# Substitutions in a minibinder against a DUF5998 family protein

The target is a DUF5998 family protein from an unclassified Schaalia.

Target sequence: MNTRKHIESWGFFPEIVSRALERALGGAKARALIHQLDTDFHEGKFFRHLSVMALSDTVFVHLHVHEYDEGIARVSTVVYALDSLTHMKISEVIERPYHGEGATEIILSFEGGQSQYIDIAPTRCADSPCLGEHGFSGALTKEELRIRVSEAADGPQALENAQTFADQIALVLARKQNNR

Starting binder sequence: SGRVRELIAQAIEILENAGEVTEQVVEDMMRQIREWLRAWDPDEASPEEKRLVKLLRLAYIQLRNLRDAIRAAQ

Predicted complex (target, then binder):
């Protein structure tokens, strides 16, 4: 798999995405890679963010890139042990089912990554300047591992990559069942 | 190349009027985009047409989000 060529074709901070993915994979080669662009529409403009899922022989990676104003980007990366995955849900949309055509959209959902993160924000002191200890507040949140890929939104190659990704995860899950 | 600009413009108009459009209007626009993209050959496309198609795909994503939001409100 030519990981760099795929990343460059997405046209969204390819150097940043490549570095983050290489770090998350621990220098291992990706066996499968999928992406999803999402967007917000505000005041006649599109604001994009990118989700990437990748796997190696040992890890499952979920990467999210969001662009702020002025060309600032935030990259969030979660790395799961591949053997911690327990379930995969596959949902497909088939537009012309009676004509033997394949899916035009696929939704993958994964469970078993037991990652939880806490949104931590300092409790604000109302008076300024504040010299006292602020305390912290937090909320426990379970990350949803879900990605939607369609031919129209992401192109036919992205859809093929998502099908390959699902096949690779299915093999991992099948091997776990056989070892139990 | 002129057709892709028309599709983008129509999609943006729908998105700018999101509070006033029906699910059917959104679905019809999405279908037109899918049909055009199905016939589109990237190997014969100019660089400008490739850039326009990237924008068309972003518009499609937002139309899908809008359709999903309309469905959730029903």
């Amino acid at each position: 798999m030519n990981t760099r060529k795929h990343i460059e074709s997405w046209g969204f901070f390819p150097e940043i995405v490549s570095r983050a993915l290489e770090r998350a994979l621990g220098g291992a080669k990706a066996r499968a890679l999928i992406h999803q662009l999402d967007t917000d529409f505000h005041e006649g403009k599109f604001f994009r963010h990118l989700s990437v899922m990748a796997l190696s022989d040992t890890v499952f990676v979920h990467l999210h890139v969001h662009e702020y104003d002025e060309g600032i980007a935030r990259v969030s990366t979660v790395v799961y042990a591949l053997d911690s995955l327990t379930h995969m849900k596959i949902s497909e949309v088939i537009e012309r089912p009676y004509h033997g055509e394949g899916a035009t959209e696929i939704i993958l959902s994964f469970e078993g990554g037991q990652s939880q993160y806490i949104d931590i924000a300092p409790t604000r002191c109302a008076d300024s300047p504040c010299l006292g200890e602020h305390g912290f507040s937090g909320a426990l949140t379970k990350e949803e591992l879900r990605i939607r890929v369609s031919e129209a939104a992401d192109g036919p190659q992205a859809l093929e990559n998502a099908q390959t990704f699902a096949d690779q995860i299915a093999l991992v899950l099948a091997r776990k069942q056989n070892n139990r | 190349s002129g057709r892709v600009r028309e599709l983008i413009a129509q999609a943006i108009e729908i998105l700018e009027n999101a509070g006033e459009v029906t699910e059917q209007v959104v679905e019809d626009m999405m279908r037109q985009i899918r049909e055009w993209l199905r016939a589109w050959d990237p190997d014969e496309a100019s660089p400008e047409e490739k850039r326009l198609v990237k924008l068309l795909r972003l518009a499609y994503i937002q139309l899908r989000n809008l359709r999903d939001a309309i469905r959730a409100a029903q």

All structures and binding outcomes here are predicted from models of the complex, not measured.

## 1. Ile61Arg

Ile61Arg is inferior by the score to the starting design, our initial reference. The binder's Ile61, on helix 3, lies against target Leu37, Asp38, Thr39 and Ala153. Arginine adds backbone hydrogen bonds and a salt bridge to target Asp154, but binder Leu15, Leu55 and Leu58 all leave target Phe46. That lost hydrophobic contact may outweigh the polar gains.

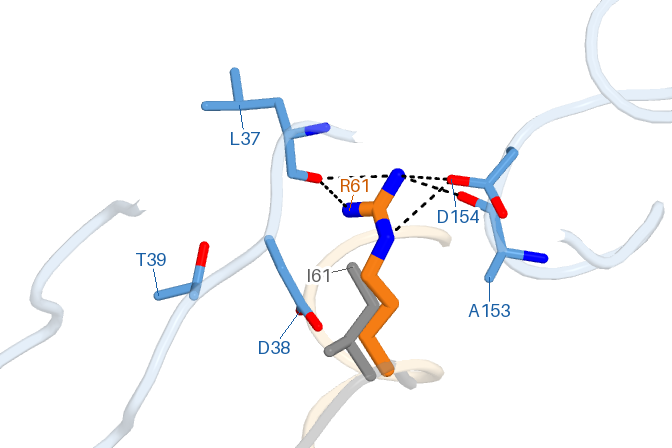
Ile61Arg near target Leu37, Asp38 and Asp154, with the old side chain gray, the new one orange and target residues blue. Each close-up shows one of several predicted models, with close polar atoms joined by dashes; the description keeps to bonds found in a majority of the models.

## 2. Leu37Met

With Leu37Met, the model finds binding less likely. The binder's Leu37, on helix 2, rests against target Ala152. Methionine only grazes that alanine, and binder Arg34 loses touch with it too. Branched leucine probably fits this small surface better than a flexible chain does.

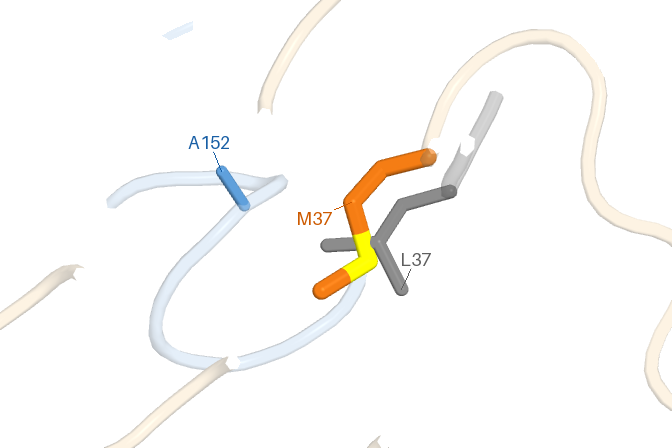
Leu37Met beside target Ala152.

## 3. Arg64Lys

The Arg64Lys mutant scores as inferior. On binder helix 3, Arg64 forms a salt bridge with target Glu105, hydrogen-bonds to Ser150 and lies against Arg148 despite their like charges. The mutant cannot be placed reliably, so its contacts offer no explanation, but positive charge alone is evidently insufficient.

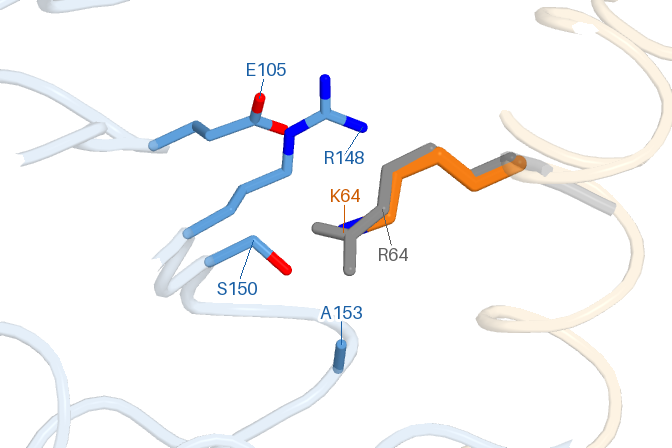
Arg64Lys among target Glu105, Arg148 and Ser150.

## 4. Arg64His

Arg64His makes binding less likely, by the model. Histidine packs against target Arg148 and hydrogen-bonds to it, as binder Asn65 now does, but the links to target Glu105 and Ser150 disappear. The short ring may be unable to reach those partners, and the reference keeps arginine.

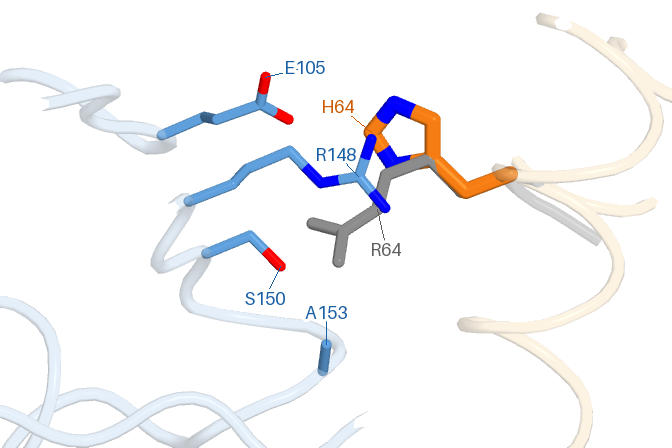
Arg64His with target Glu105, Arg148 and Ser150.

## 5. Leu37Met + Arg57Tyr

Together, Leu37Met + Arg57Tyr are far inferior by the score, and the binder's position becomes uncertain. In the reference, binder Arg57 on helix 3 hydrogen-bonds to the backbone of target Glu151 and Ala152 and touches Ala153, an arrangement tyrosine would struggle to copy. Leu37Met alone costs less, so the tyrosine probably adds to the damage.

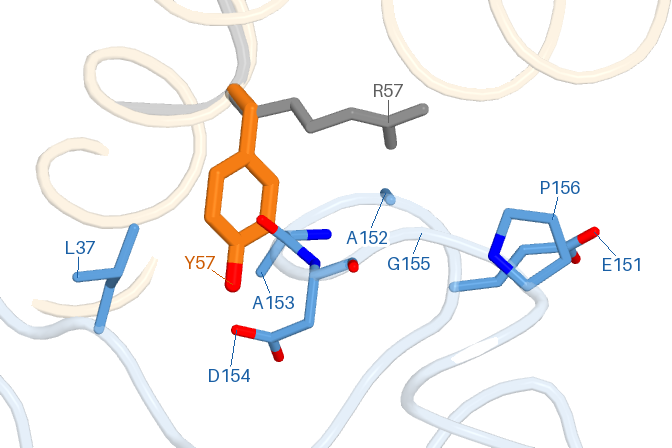
Arg57Tyr, laid onto the earlier design's pose, near target Glu151, Ala152 and Ala153.

## 6. Tyr60Ile

The score ranks Tyr60Ile as inferior to the reference. Both side chains reach from binder helix 3 to target Ala152 and Ala153, but with isoleucine, binder Arg64 loses its hydrogen bond to target Ser150. The broad tyrosine ring may cover the alanines better and help position its neighbor.

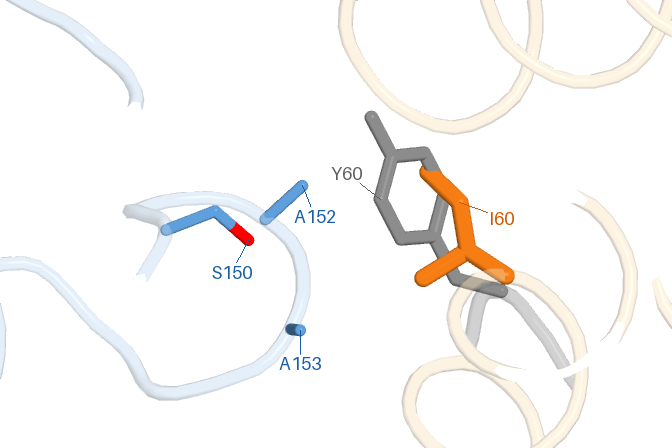
Tyr60Ile against target Ser150, Ala152 and Ala153.

## 7. Ile61Arg + Arg64Gln

The Ile61Arg + Arg64Gln mutant is superior by the score and becomes the reference. Binder Arg61 forms a salt bridge with target Asp154, hydrogen-bonds to the Arg148 backbone and packs against Gln36, Asp38 and Ala153. Binder Gln64 trades the old salt bridge for a hydrogen bond to target Glu105, while retaining the Ser150 and Arg148 contacts.

Ile61Arg alone is unfavorable, so glutamine changes its effect. Plausibly, arginines at both 61 and 64 crowd too much positive charge around target Arg148, and a neutral amide relieves this.

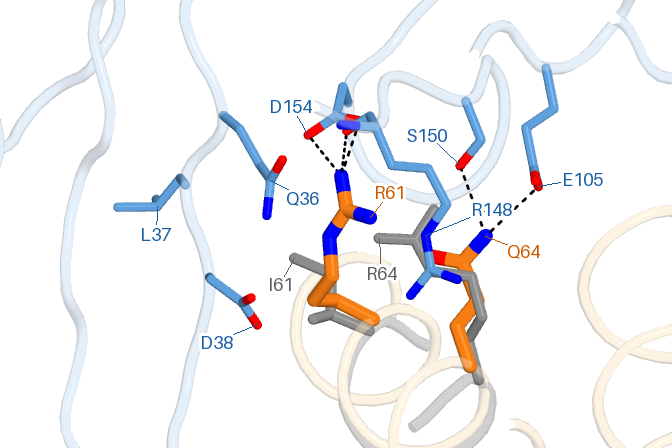
Ile61Arg + Arg64Gln among target Asp38, Glu105, Arg148, Ser150 and Asp154.

## 8. Glu16Arg + Tyr60His

By the model, Glu16Arg + Tyr60His is far less likely to bind, and no dependable placement emerges. The pair reverses the charge of binder Glu16, on helix 1 against target Phe41, and puts a smaller, more polar ring where Tyr60 covers target Ala152 and Ala153. Either substitution, or both, could be responsible.

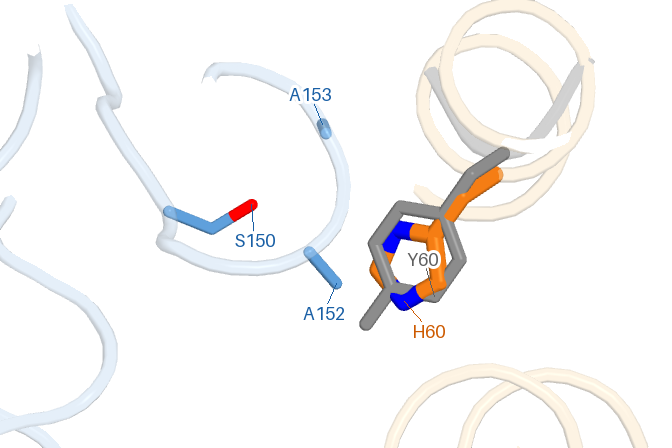
Tyr60His near target Ser150, Ala152 and Ala153.

## 9. Gln32Glu

Gln32Glu leaves the score essentially unchanged. Neither side chain at this position on binder helix 2 makes a lasting contact with the target, which probably explains why the added charge matters so little. The reference keeps glutamine.

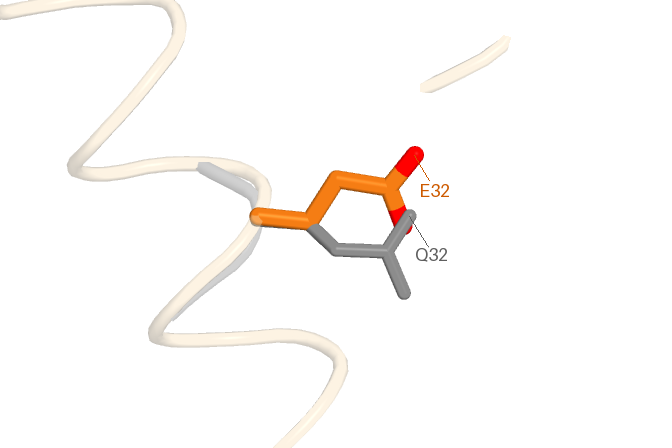
Gln32Glu, with no target residue close enough to be drawn.

## 10. Gln64Glu

The Gln64Glu mutant is about as likely to bind as the reference, by the model, and is not carried forward. Glutamate keeps the hydrogen bond to target Ser150 and forms a salt bridge with Arg148, while binder Arg67 pairs with target Glu105. However, the new carboxylate also sits near Glu105, so attraction and repulsion may roughly cancel.

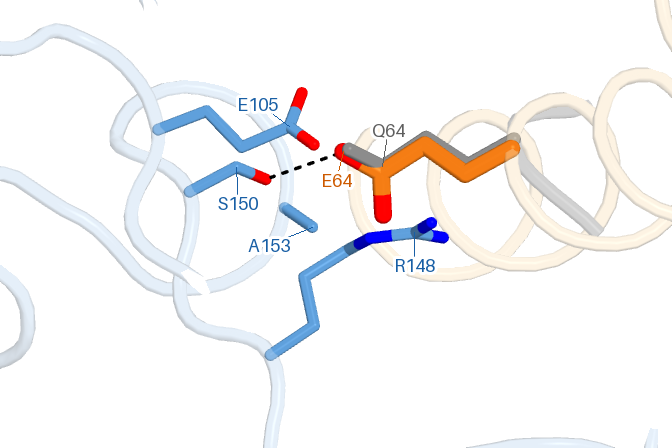
Gln64Glu with target Glu105, Arg148 and Ser150.

## 11. Arg57Lys + Asp68Asn

Arg57Lys + Asp68Asn gives a far inferior score, with no trustworthy model of the complex. Both substitutions on binder helix 3 look conservative. Yet lysine lacks the guanidinium with which Arg57 can bridge the backbone of target Glu151 and Ala152, and asparagine lacks the charge for Asp68's salt bridge to target Arg148. Their effects cannot be separated here.

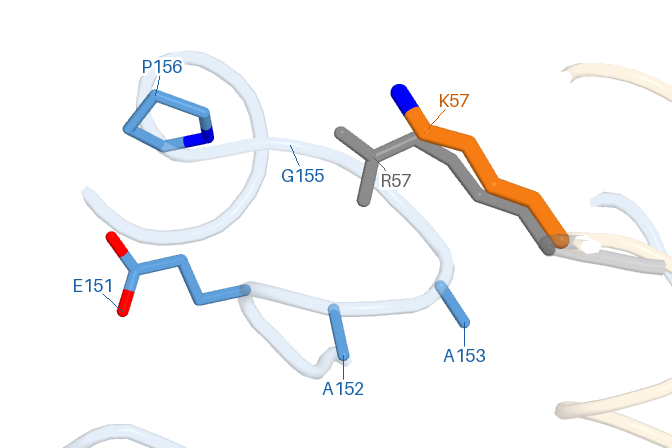
Arg57Lys beside target Glu151, Ala152 and Ala153.

## 12. Gln62Ala

Gln62Ala is more likely to bind, by the model, and becomes the reference. Binder Gln62, on helix 3, hydrogen-bonds to target Thr39 and touches Asp40, Phe41 and Phe46, whereas alanine touches only Phe46. Elsewhere, binder Arg61 gains contact with target Thr39, binder Leu58 meets target Arg48, and binder Arg38 regains a salt bridge to target Glu95. A small, helix-favoring residue may let the surfaces settle together while removing a polar group from beside the aromatic rings.

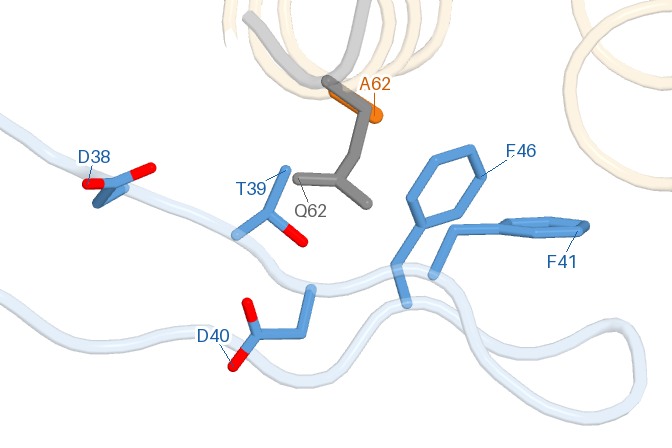
Gln62Ala next to target Thr39, Asp40, Phe41 and Phe46.

## 13. Leu15Ile + Arg61Ile

The score puts Leu15Ile + Arg61Ile far below the reference, a sharply inferior result. On binder helix 1, Leu15 touches target Phe41 and Phe46; isoleucine keeps only Phe41, although binder Ile12 picks up Phe46. Ile61 recovers its original packing but gives up arginine's backbone hydrogen bonds and salt bridge to target Asp154. Binder Gln64 also loses a hydrogen bond to target Arg148. Neither substitution can be blamed alone from this mutant.

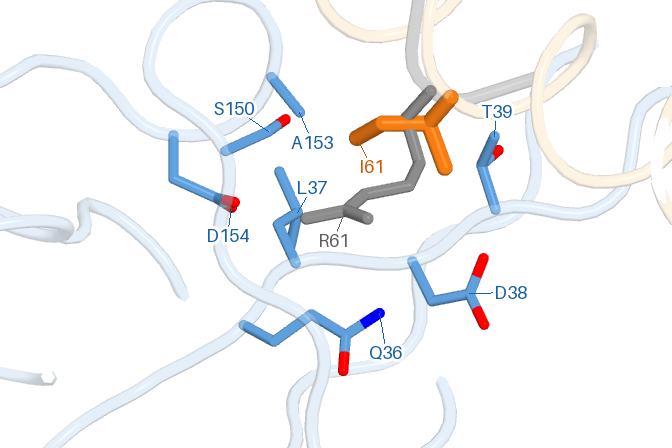
Arg61Ile among target Leu37, Asp38, Thr39 and Asp154.

## 14. Arg61Met

On its own, Arg61Met makes the modeled binding far less likely. Methionine packs against target Leu37, Asp38, Thr39 and Ala153, but cannot reproduce the Asp154 salt bridge or the backbone hydrogen bonds. Binder Gln64 also loses its bonds to target Glu105 and Arg148. With glutamine at 64, then, Arg61 seems to support a polar network that hydrophobic bulk cannot replace.

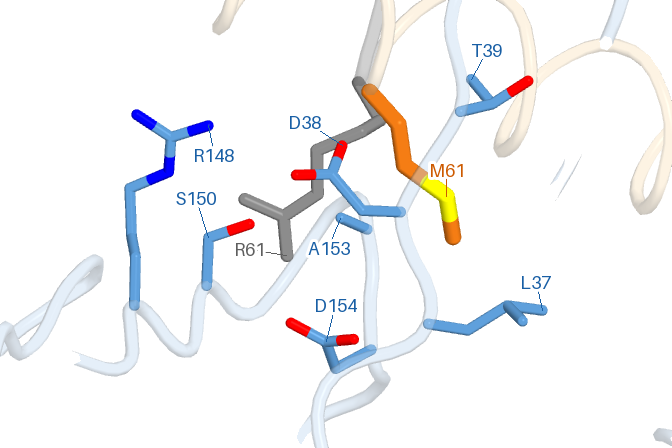
Arg61Met near target Leu37, Asp38, Arg148 and Asp154.

## 15. Leu15Glu + Leu58Asp

The Leu15Glu + Leu58Asp mutant is inferior by the score. Binder Glu15 keeps target Phe41 but loses Phe46. On binder helix 3, Asp58 exchanges leucine's packing against target Thr39 and Arg48 for a salt bridge to Arg48. That ion pair may not repay the cost of bringing charges into a largely hydrophobic patch, though the two contributions remain unresolved.

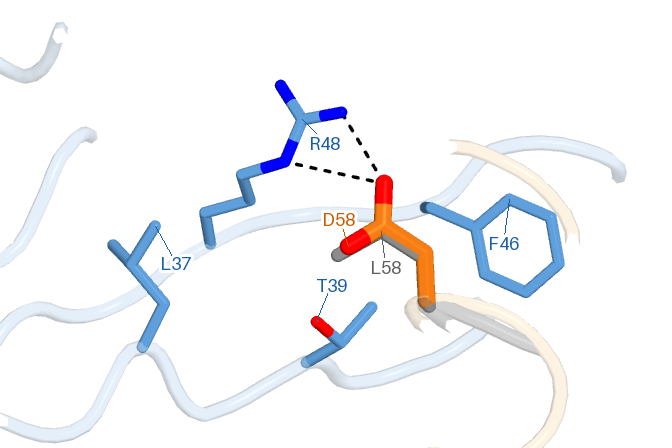
Leu58Asp with target Thr39, Phe46 and Arg48.

## What the target wants from a binder

The best design is mutant 12, carrying Ile61Arg + Gln62Ala + Arg64Gln. It is far superior to the start by the score, and its interface is predicted with confidence.

Final binder sequence: SGRVRELIAQAIEILENAGEVTEQVVEDMMRQIREWLRAWDPDEASPEEKRLVKLLRLAYRALQNLRDAIRAAQ

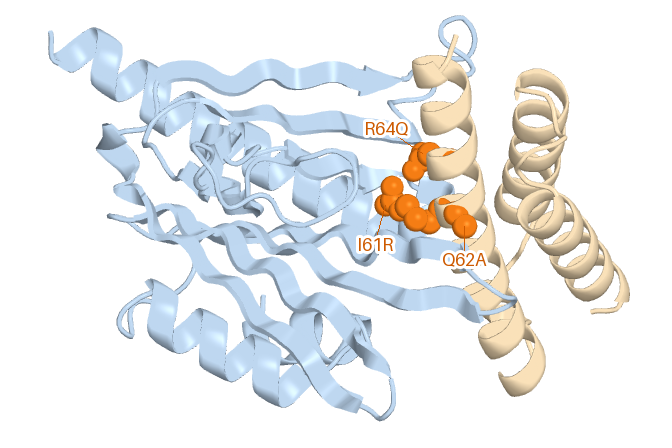
The final complex, with the target pale blue, the binder pale orange and side chains that differ from the start as orange spheres.

Binder helix 3 carries most of the interface. The predictions favor arginine at 61, reaching target Asp154 and nearby backbone, provided that 64 suits it. Glutamine or glutamate serves at 64, between target Glu105, Arg148 and Ser150. At 62, beside target Phe46, alanine is preferred to glutamine despite making fewer contacts.

Over target Ala152 and Ala153, the predictions favor the binder's Leu37 and the broad ring of Tyr60. They also support keeping binder Arg57 against the target backbone, Asp68 against target Arg148, and Leu15, Glu16 and Leu58 around target Phe41, Phe46 and Arg48, although these are tested only in pairs.

The models discourage arginine at both 61 and 64, a hydrophobic residue at 61 beside Gln64, and acids replacing both leucines at 15 and 58. A new salt bridge is not enough to improve a design here, and seems to help only when the neighboring charges and packing suit it.